Student: Which surface of the target does the binder cover? The target is a peptidylprolyl isomerase from Parabasalia: MGFLLLFYLIKYIISLQANDSRLKIGIIKAAPNCDRWIEDGNWIYAHIVARVEGRDEPVLNTYNDKPMYLMVNNSKFIPGFNIGLRGACEFETRRITIPPELAYGDKFVDGLFGPQATWTVDAEILEILKDISI

The starting binder is a nanobody, numbered sequentially rather than by an antibody scheme: QVQLVESGGGLVQAGGSLRLSCAASGRTLSGYVIGWFRQAPGKERDIVAAISWSAPSTYYADSVKGRFTISRDNAKNTVYLQMNSLKPEDTAVYYCNARELFNRDVDEYDSWGQGTQVTVSS

Modelled complex:
Amino acid sequence: MGFLLLFYLIKYIISLQANDSRLKIGIIKAAPNCDRWIEDGNWIYAHIVARVEGRDEPVLNTYNDKPMYLMVNNSKFIPGFNIGLRGACEFETRRITIPPELAYGDKFVDGLFGPQATWTVDAEILEILKDISI
Amino acid sequence: QVQLVESGGGLVQAGGSLRLSCAASGRTLSGYVIGWFRQAPGKERDIVAAISWSAPSTYYADSVKGRFTISRDNAKNTVYLQMNSLKPEDTAVYYCNARELFNRDVDEYDSWGQGTQVTVSS
Repeated sequence: MGFLLLFYLIKYIISLQANDSRLKIGIIKAAPNCDRWIEDGNWIYAHIVARVEGRDEPVLNTYNDKPMYLMVNNSKFIPGFNIGLRGACEFETRRITIPPELAYGDKFVDGLFGPQATWTVDAEILEILKDISI
Repeated sequence: QVQLVESGGGLVQAGGSLRLSCAASGRTLSGYVIGWFRQAPGKERDIVAAISWSAPSTYYADSVKGRFTISRDNAKNTVYLQMNSLKPEDTAVYYCNARELFNRDVDEYDSWGQGTQVTVSS
């Protein structure tokens, strides 16, 4: 095996592991100003569209109902959802791509998702409720 | 703090139909999945069908596919299970339950109803 080929394979493997172990965050719609942003412990109102890789329909789409009201960094939620919301500006829409290791790993829920599922979550931040005196 | 009440159970002949209702109350159900489960005597509680509250996604156990239909009416905060072509093997107590989508514990459900008995005679 040539030295250049080994270097290429190592670089390729490192890239694959980085992508598999990290969130990907894209901005669909930027906030006009980022005067307020999500910090751990904030409650937010947000519209959420959630998709699982391999399914045609979203498994959640709050635009068909009401926004979610949730606390960011709530330990009951999968880590990729909490991490992916951190730092989002009020009025921003972001796409969070959550690899299985930051979602459910090998776990599954009949009717929703299989093992090793990658999630895509579009979050439109409608309101950030800063430090509601606990 | 979602509260769930099942209704619509009863005694029916094999081949017959029943429609179960699961009325929900409390805060918004956005972000929730509502499931129907059943438990026959001496058996574990098994999932029958599930529906996303805000999306068209549904699930059916293989044993009920083509016979049962889950649906929802968001204005009434109610989920339905239409059960057609009923068999004696469908005899069970039927429960509905709600689960928040991103909950990391796949076995945690917010609340269970009291259940409604379905009995299918031969």

Tutor: It covers a hydrophobic pocket, lined by the target's Ile78, Phe81 and Trp119, and a rim bearing Asp65 and Lys76. CDR3 enters the pocket, while CDR1 and CDR2 lie along the rim. All structures and binding outcomes here are computer predictions, not measurements.

Student: The first round swaps Ser30 to Gly in CDR1. The serine hydrogen-bonds to the target's Asp65 and Lys66 backbone. Could that cost some grip?

Tutor: Yes, the predicted grip loosens. Glycine only grazes the rim, and the lost hydrogen bonds probably explain the drop.

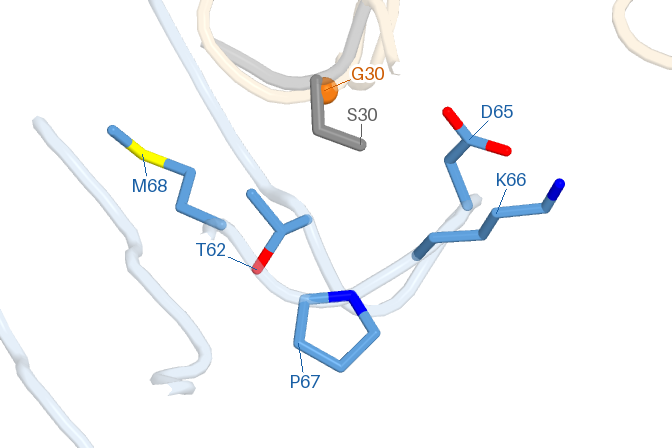
Ser30 to Gly, with the old side chain gray, the new residue orange, and target residues including Asp65 and Lys66 blue. Only one of the repeated predictions is pictured each time, with dashes for its possible hydrogen bonds; the text counts only contacts that most of the models share.

Student: In CDR2, Ser54 bonds to the backbone of target Asn61. Does Ser54 to Asp make a weaker or stronger partner?

Tutor: Weaker, the prediction suggests. That bond disappears, as does binder Ser30's bond to target Asp65. The new carboxylate sits near Asp65, so repulsion may contribute.

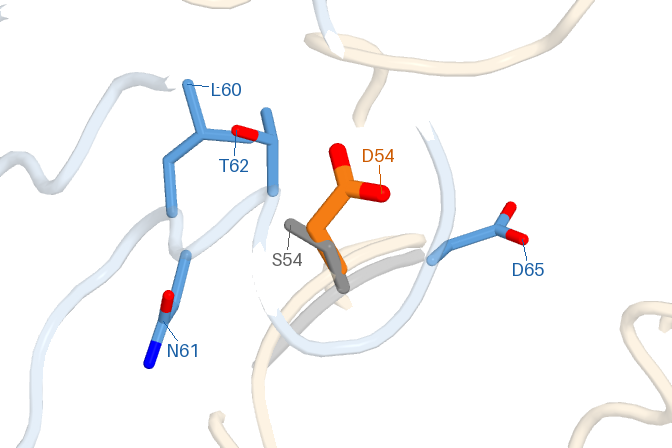
Ser54 to Asp beside target Asn61 and Asp65.

Student: Ser57, also in CDR2, bonds to the backbone of target Pro58. Is Ser57 to Ile predicted to strengthen or weaken binding?

Tutor: To strengthen it, making this the running best. Isoleucine gives up the bond and rests against target Glu57, while binder Arg27 gains a bond to the target's Tyr69 backbone. Either new contact could help.

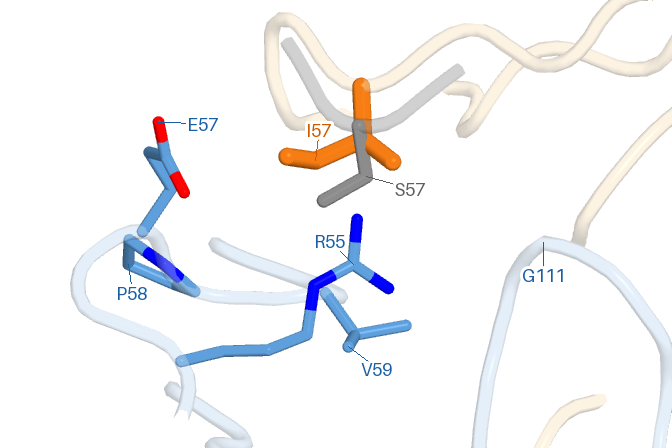
Ser57 to Ile near target Arg55, Glu57 and Pro58.

Student: Next come Ser54 to Glu on the rim and Phe102 to Ala in CDR3, where the ring fills the pocket. Could the grip suffer?

Tutor: Yes, the modelled grip loosens sharply. Alanine touches target Phe77 but cannot reach Phe81 or Trp119, and glutamate brings like charge near target Asp65. An emptied pocket and repulsion are both plausible causes.

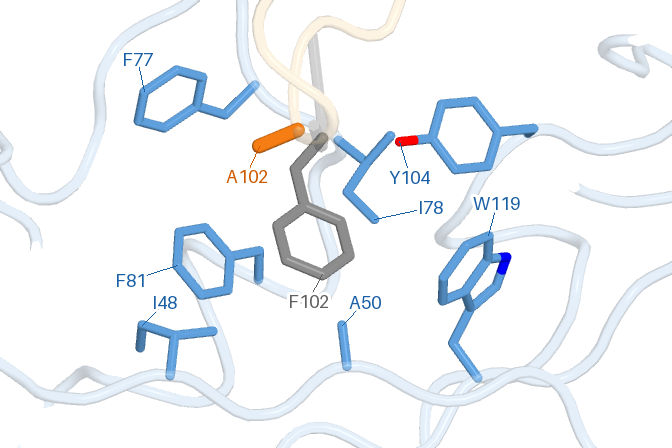
Phe102 to Ala among target Phe77, Ile78, Phe81 and Trp119.

Student: What about Ser30 to Leu, Tyr59 to Ile and Leu101 to Val? On the target, the serine bonds to Asp65, the tyrosine touches Asp110 and Gly111, and the leucine meets Leu60 and Trp119. Weaker or stronger?

Tutor: Weaker, as computed. Val101 keeps similar packing and Ile59 shifts toward target Leu112. Leu30 lies against the rim without serine's hydrogen bonds, a possible cause that this round cannot isolate.

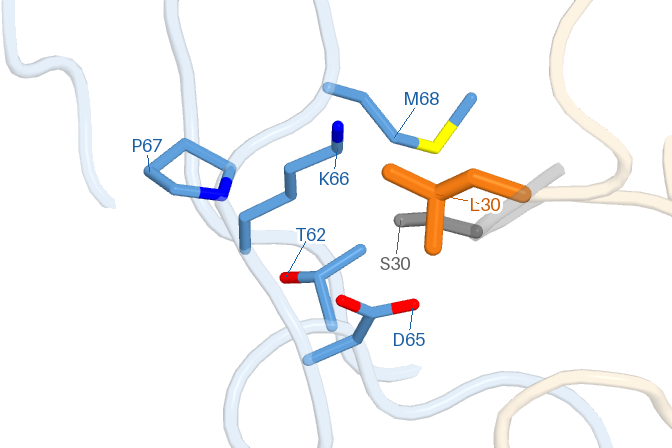
Ser30 to Leu beside target Asp65, Lys66 and Met68.

Student: Now Gly31 to Val, Asp105 to Pro and Tyr109 to Gly. The glycine brushes target Leu60 and Met68, the aspartate brushes Lys107, and the tyrosine leans on Lys76. Does binding strengthen or weaken?

Tutor: Neither; predicted binding stays about level, and the swaps are dropped. Val31 settles against target Leu60 and Met68, while Pro105 and Gly109 make no lasting contact. Gains and losses may cancel.

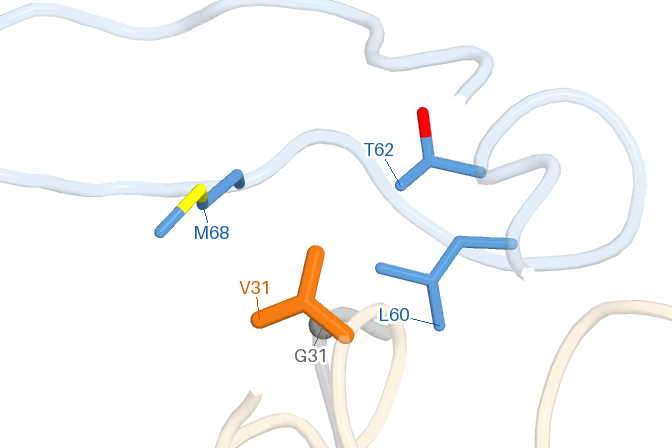
Gly31 to Val beside target Leu60 and Met68.

Student: Could Thr28 to Val, Ser52 to Lys and Glu100 to Tyr cost grip? The originals respectively touch the target's Lys66, bond to its Val59 backbone and form a salt bridge with its Lys76.

Tutor: Yes, the predicted grip is far looser. Val28 hardly reaches the target, Lys52 loses the bond and approaches positively charged target Arg55, and Tyr100 trades the bridge for packing on target Met68 and Phe77. Both charge changes look unfavorable.

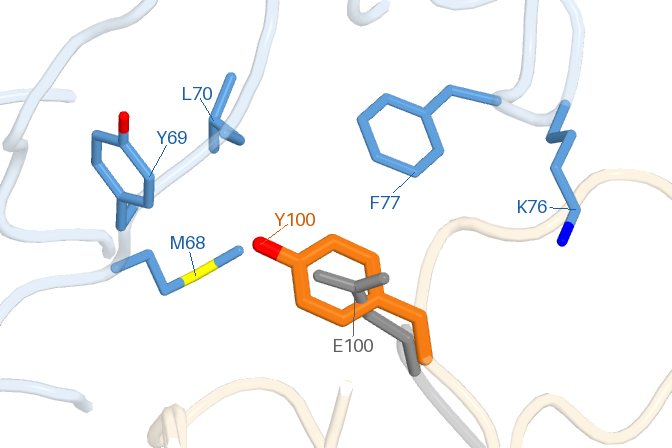
Glu100 to Tyr near target Met68, Lys76 and Phe77.

Student: Ser30 to Arg and Ser54 to Asn replace two serines bonded to the rim, and Arg99 to Lys replaces a residue skimming target Val109. A weaker or stronger partner?

Tutor: Much weaker in the model. Yet Arg30 forms a salt bridge with target Asp65, Asn54 hydrogen-bonds to it, and Lys99 rests on target Val109. These contacts don't explain the loss.

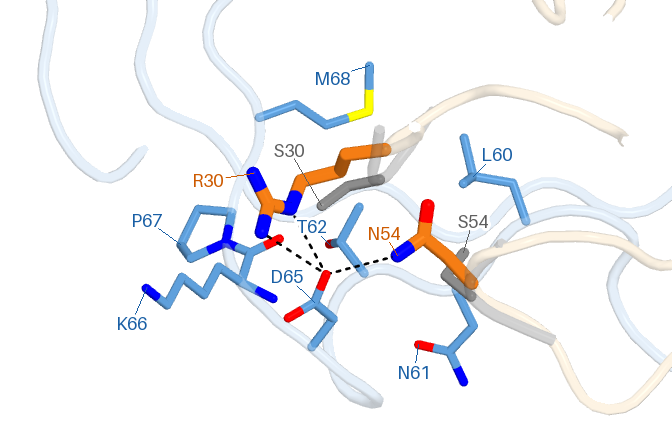
Ser30 to Arg and Ser54 to Asn around target Asn61, Asp65 and Lys66.

Student: Then Gly31 to Ala, Phe102 to Leu and Arg104 to Glu. The glycine is near target Leu60 and Met68, the ring occupies the pocket, and the arginine runs along target Lys76, Phe77 and Ile78. Which way does binding move?

Tutor: It is predicted to strengthen, and all three join the running best. Ala31 packs against target Leu60 and Met68, Leu102 still reaches Phe81 and Trp119, and Glu104 keeps its backbone bonds to Lys76 and Lys107. Added packing and an acid near those lysines may help, but no swap earns the credit alone.

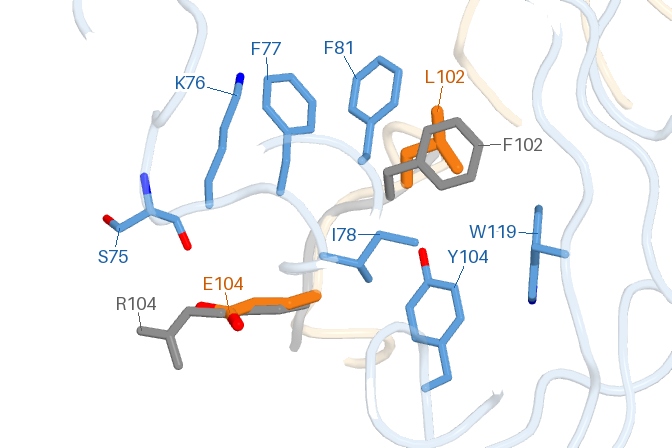
Phe102 to Leu and Arg104 to Glu with target Lys76, Ile78, Phe81 and Trp119.

Student: Could Ser30 to Thr and Ser52 to Thr loosen the hold? The first serine bonds to target Asp65 and Lys66, the second to Val59.

Tutor: No, the computed grip stays much as before, and the running best keeps its serines. Both bonds to the target's backbone go, but Thr30 retains the one to target Asp65, perhaps the more important partner.

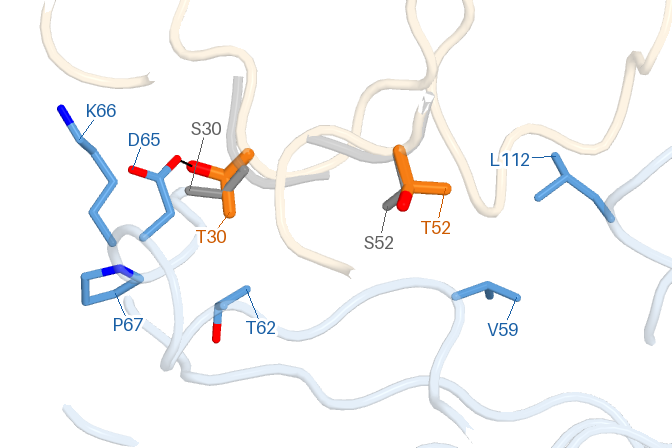
Ser30 to Thr and Ser52 to Thr near target Val59, Asp65 and Leu112.

Student: Thr28 touches target Lys66, and Asn103 touches target Lys76. Do Thr28 to Asn and Asn103 to Ser give a weaker or stronger partner?

Tutor: Stronger, by prediction, so both enter the running best. Asn28 meets target Met68 and bonds to the Tyr69 backbone, while Ser103 bonds to the target's Lys76 backbone. Either polar group may help by satisfying exposed backbone.

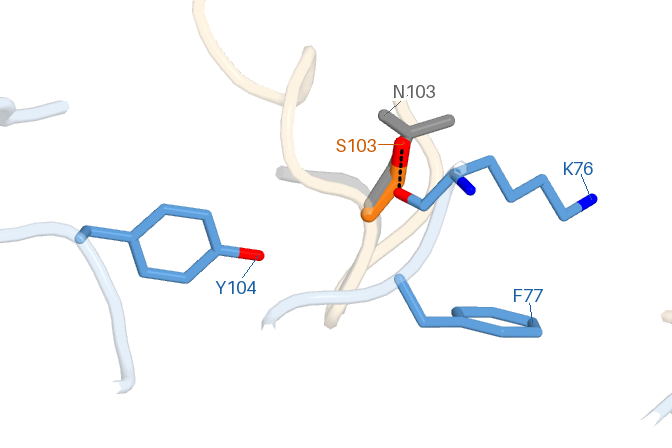
Asn103 to Ser beside target Lys76, Phe77 and Tyr104.

Student: Take Ser30 to Asp, Ser52 to Ala and Leu101 to Ser. The serines bond to the rim, and the leucine contacts target Val59, Leu60 and Leu112. Is binding expected to strengthen or weaken?

Tutor: To weaken greatly. The model finds no reliable placement for the binder, so there are no contacts to read. An acid facing target Asp65, lost hydroxyls and lost hydrophobic bulk could all contribute.

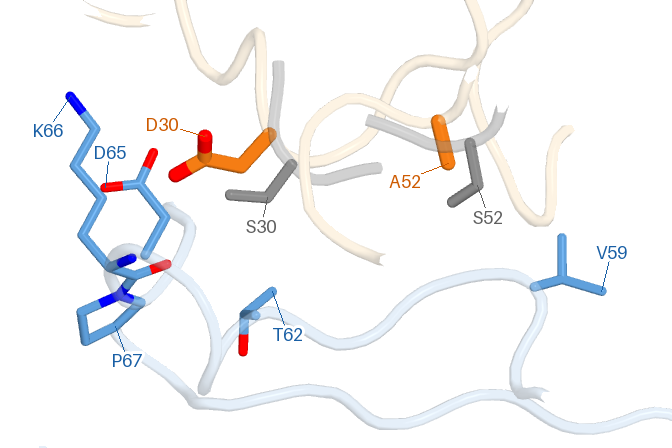
Ser30 to Asp and Ser52 to Ala with target Val59, Asp65 and Lys66.

Student: Glu100 pairs with target Lys76. Could Glu100 to Phe alone cost grip?

Tutor: Yes, the modelled grip slackens. Like tyrosine earlier, the ring lies on target Met68 and Phe77. Binder Glu108 takes over the salt bridge, but apparently neither contact makes up for the original pairing.

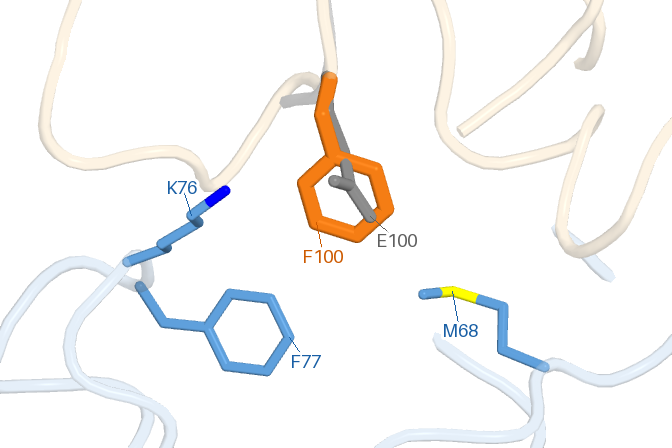
Glu100 to Phe near target Met68, Lys76 and Phe77.

Student: Ser30 to Thr returns at the rim, with Val106 to Ala. The valine sits against target Tyr104 and Phe113. Weaker or stronger?

Tutor: Weaker, the model indicates. Thr30 keeps both hydrogen bonds, but Ala106 loses steady contact and binder Asn28 leaves target Tyr69. Since threonine is tolerated in the earlier pairing, shortening the valine is the likelier cause.

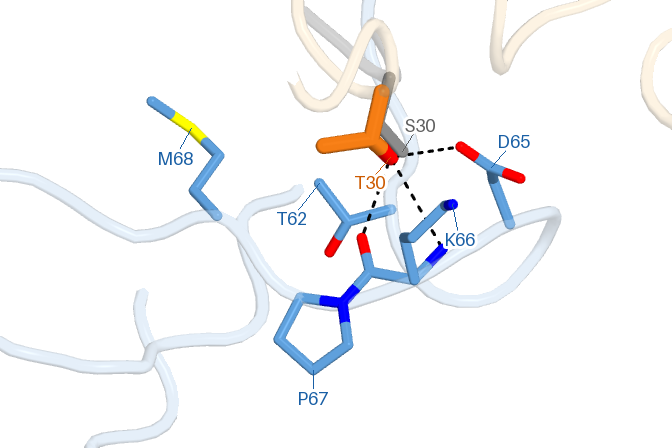
Ser30 to Thr beside target Thr62, Asp65 and Lys66.

Student: Ala31 nestles against target Leu60 and Met68. Does Ala31 to Thr strengthen or weaken binding?

Tutor: It is predicted to weaken it. Threonine touches the same pair, but binder Asn28 shifts away from target Met68 and Tyr69. A hydroxyl may suit this greasy patch poorly, since similarly sized valine appears in a neutral round.

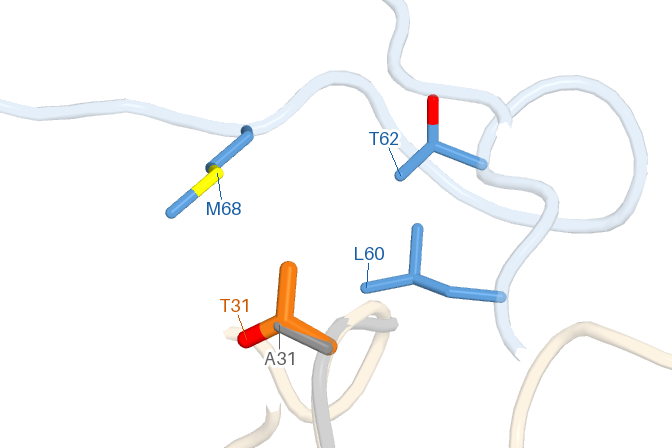
Ala31 to Thr beside target Leu60, Thr62 and Met68.

Student: Val33 rests on target Leu112. Could Val33 to Leu cost any grip?

Tutor: No, the predicted grip is about unchanged, and valine stays. Leucine only skims target Val109 and Leu112, suggesting that this contact contributes little.

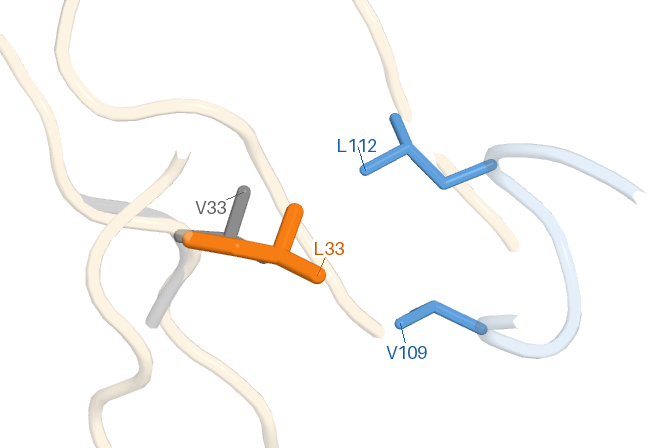
Val33 to Leu near target Val109 and Leu112.

Student: Which design is best overall?

Tutor: The one carrying Thr28 to Asn, Gly31 to Ala, Ser57 to Ile, Phe102 to Leu, Asn103 to Ser and Arg104 to Glu. Its interface is confidently modelled, and its predicted binding is far better than at the start: QVQLVESGGGLVQAGGSLRLSCAASGRNLSAYVIGWFRQAPGKERDIVAAISWSAPITYYADSVKGRFTISRDNAKNTVYLQMNSLKPEDTAVYYCNARELLSEDVDEYDSWGQGTQVTVSS

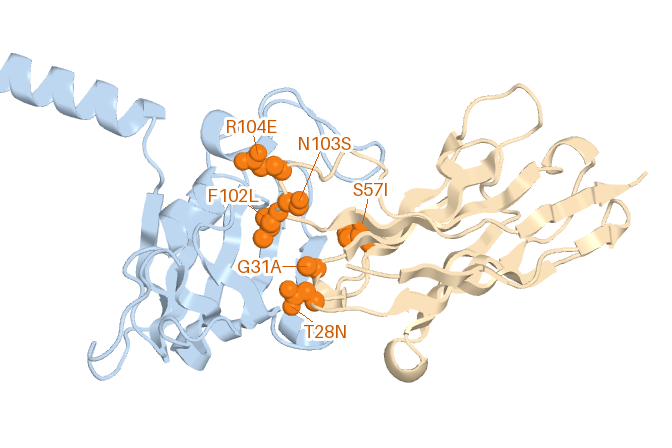
The final complex, with the target pale blue, the binder pale orange and side chains that differ from the start as orange spheres.

Student: So what does this target want from a binder?

Tutor: The predictions favor a hydrophobic CDR3 core, with Leu102 in the pocket and Leu101 and Val106 nearby, supported by nonpolar Ala31 and Ile57. Around it, they favor Glu100 paired with target Lys76, small hydroxyl side chains at binder positions 30, 52 and 54, and Asn28 and Ser103 bonding to the target's backbone. Glu104 fits too, though many of these preferences rest on combined swaps.

They disfavor acids near target Asp65, positive charge near target Arg55, aromatic rings at binder position 100, glycine or bulky residues at 30, threonine at 31, and trimming the hydrophobic CDR3 side chains down to alanine or serine.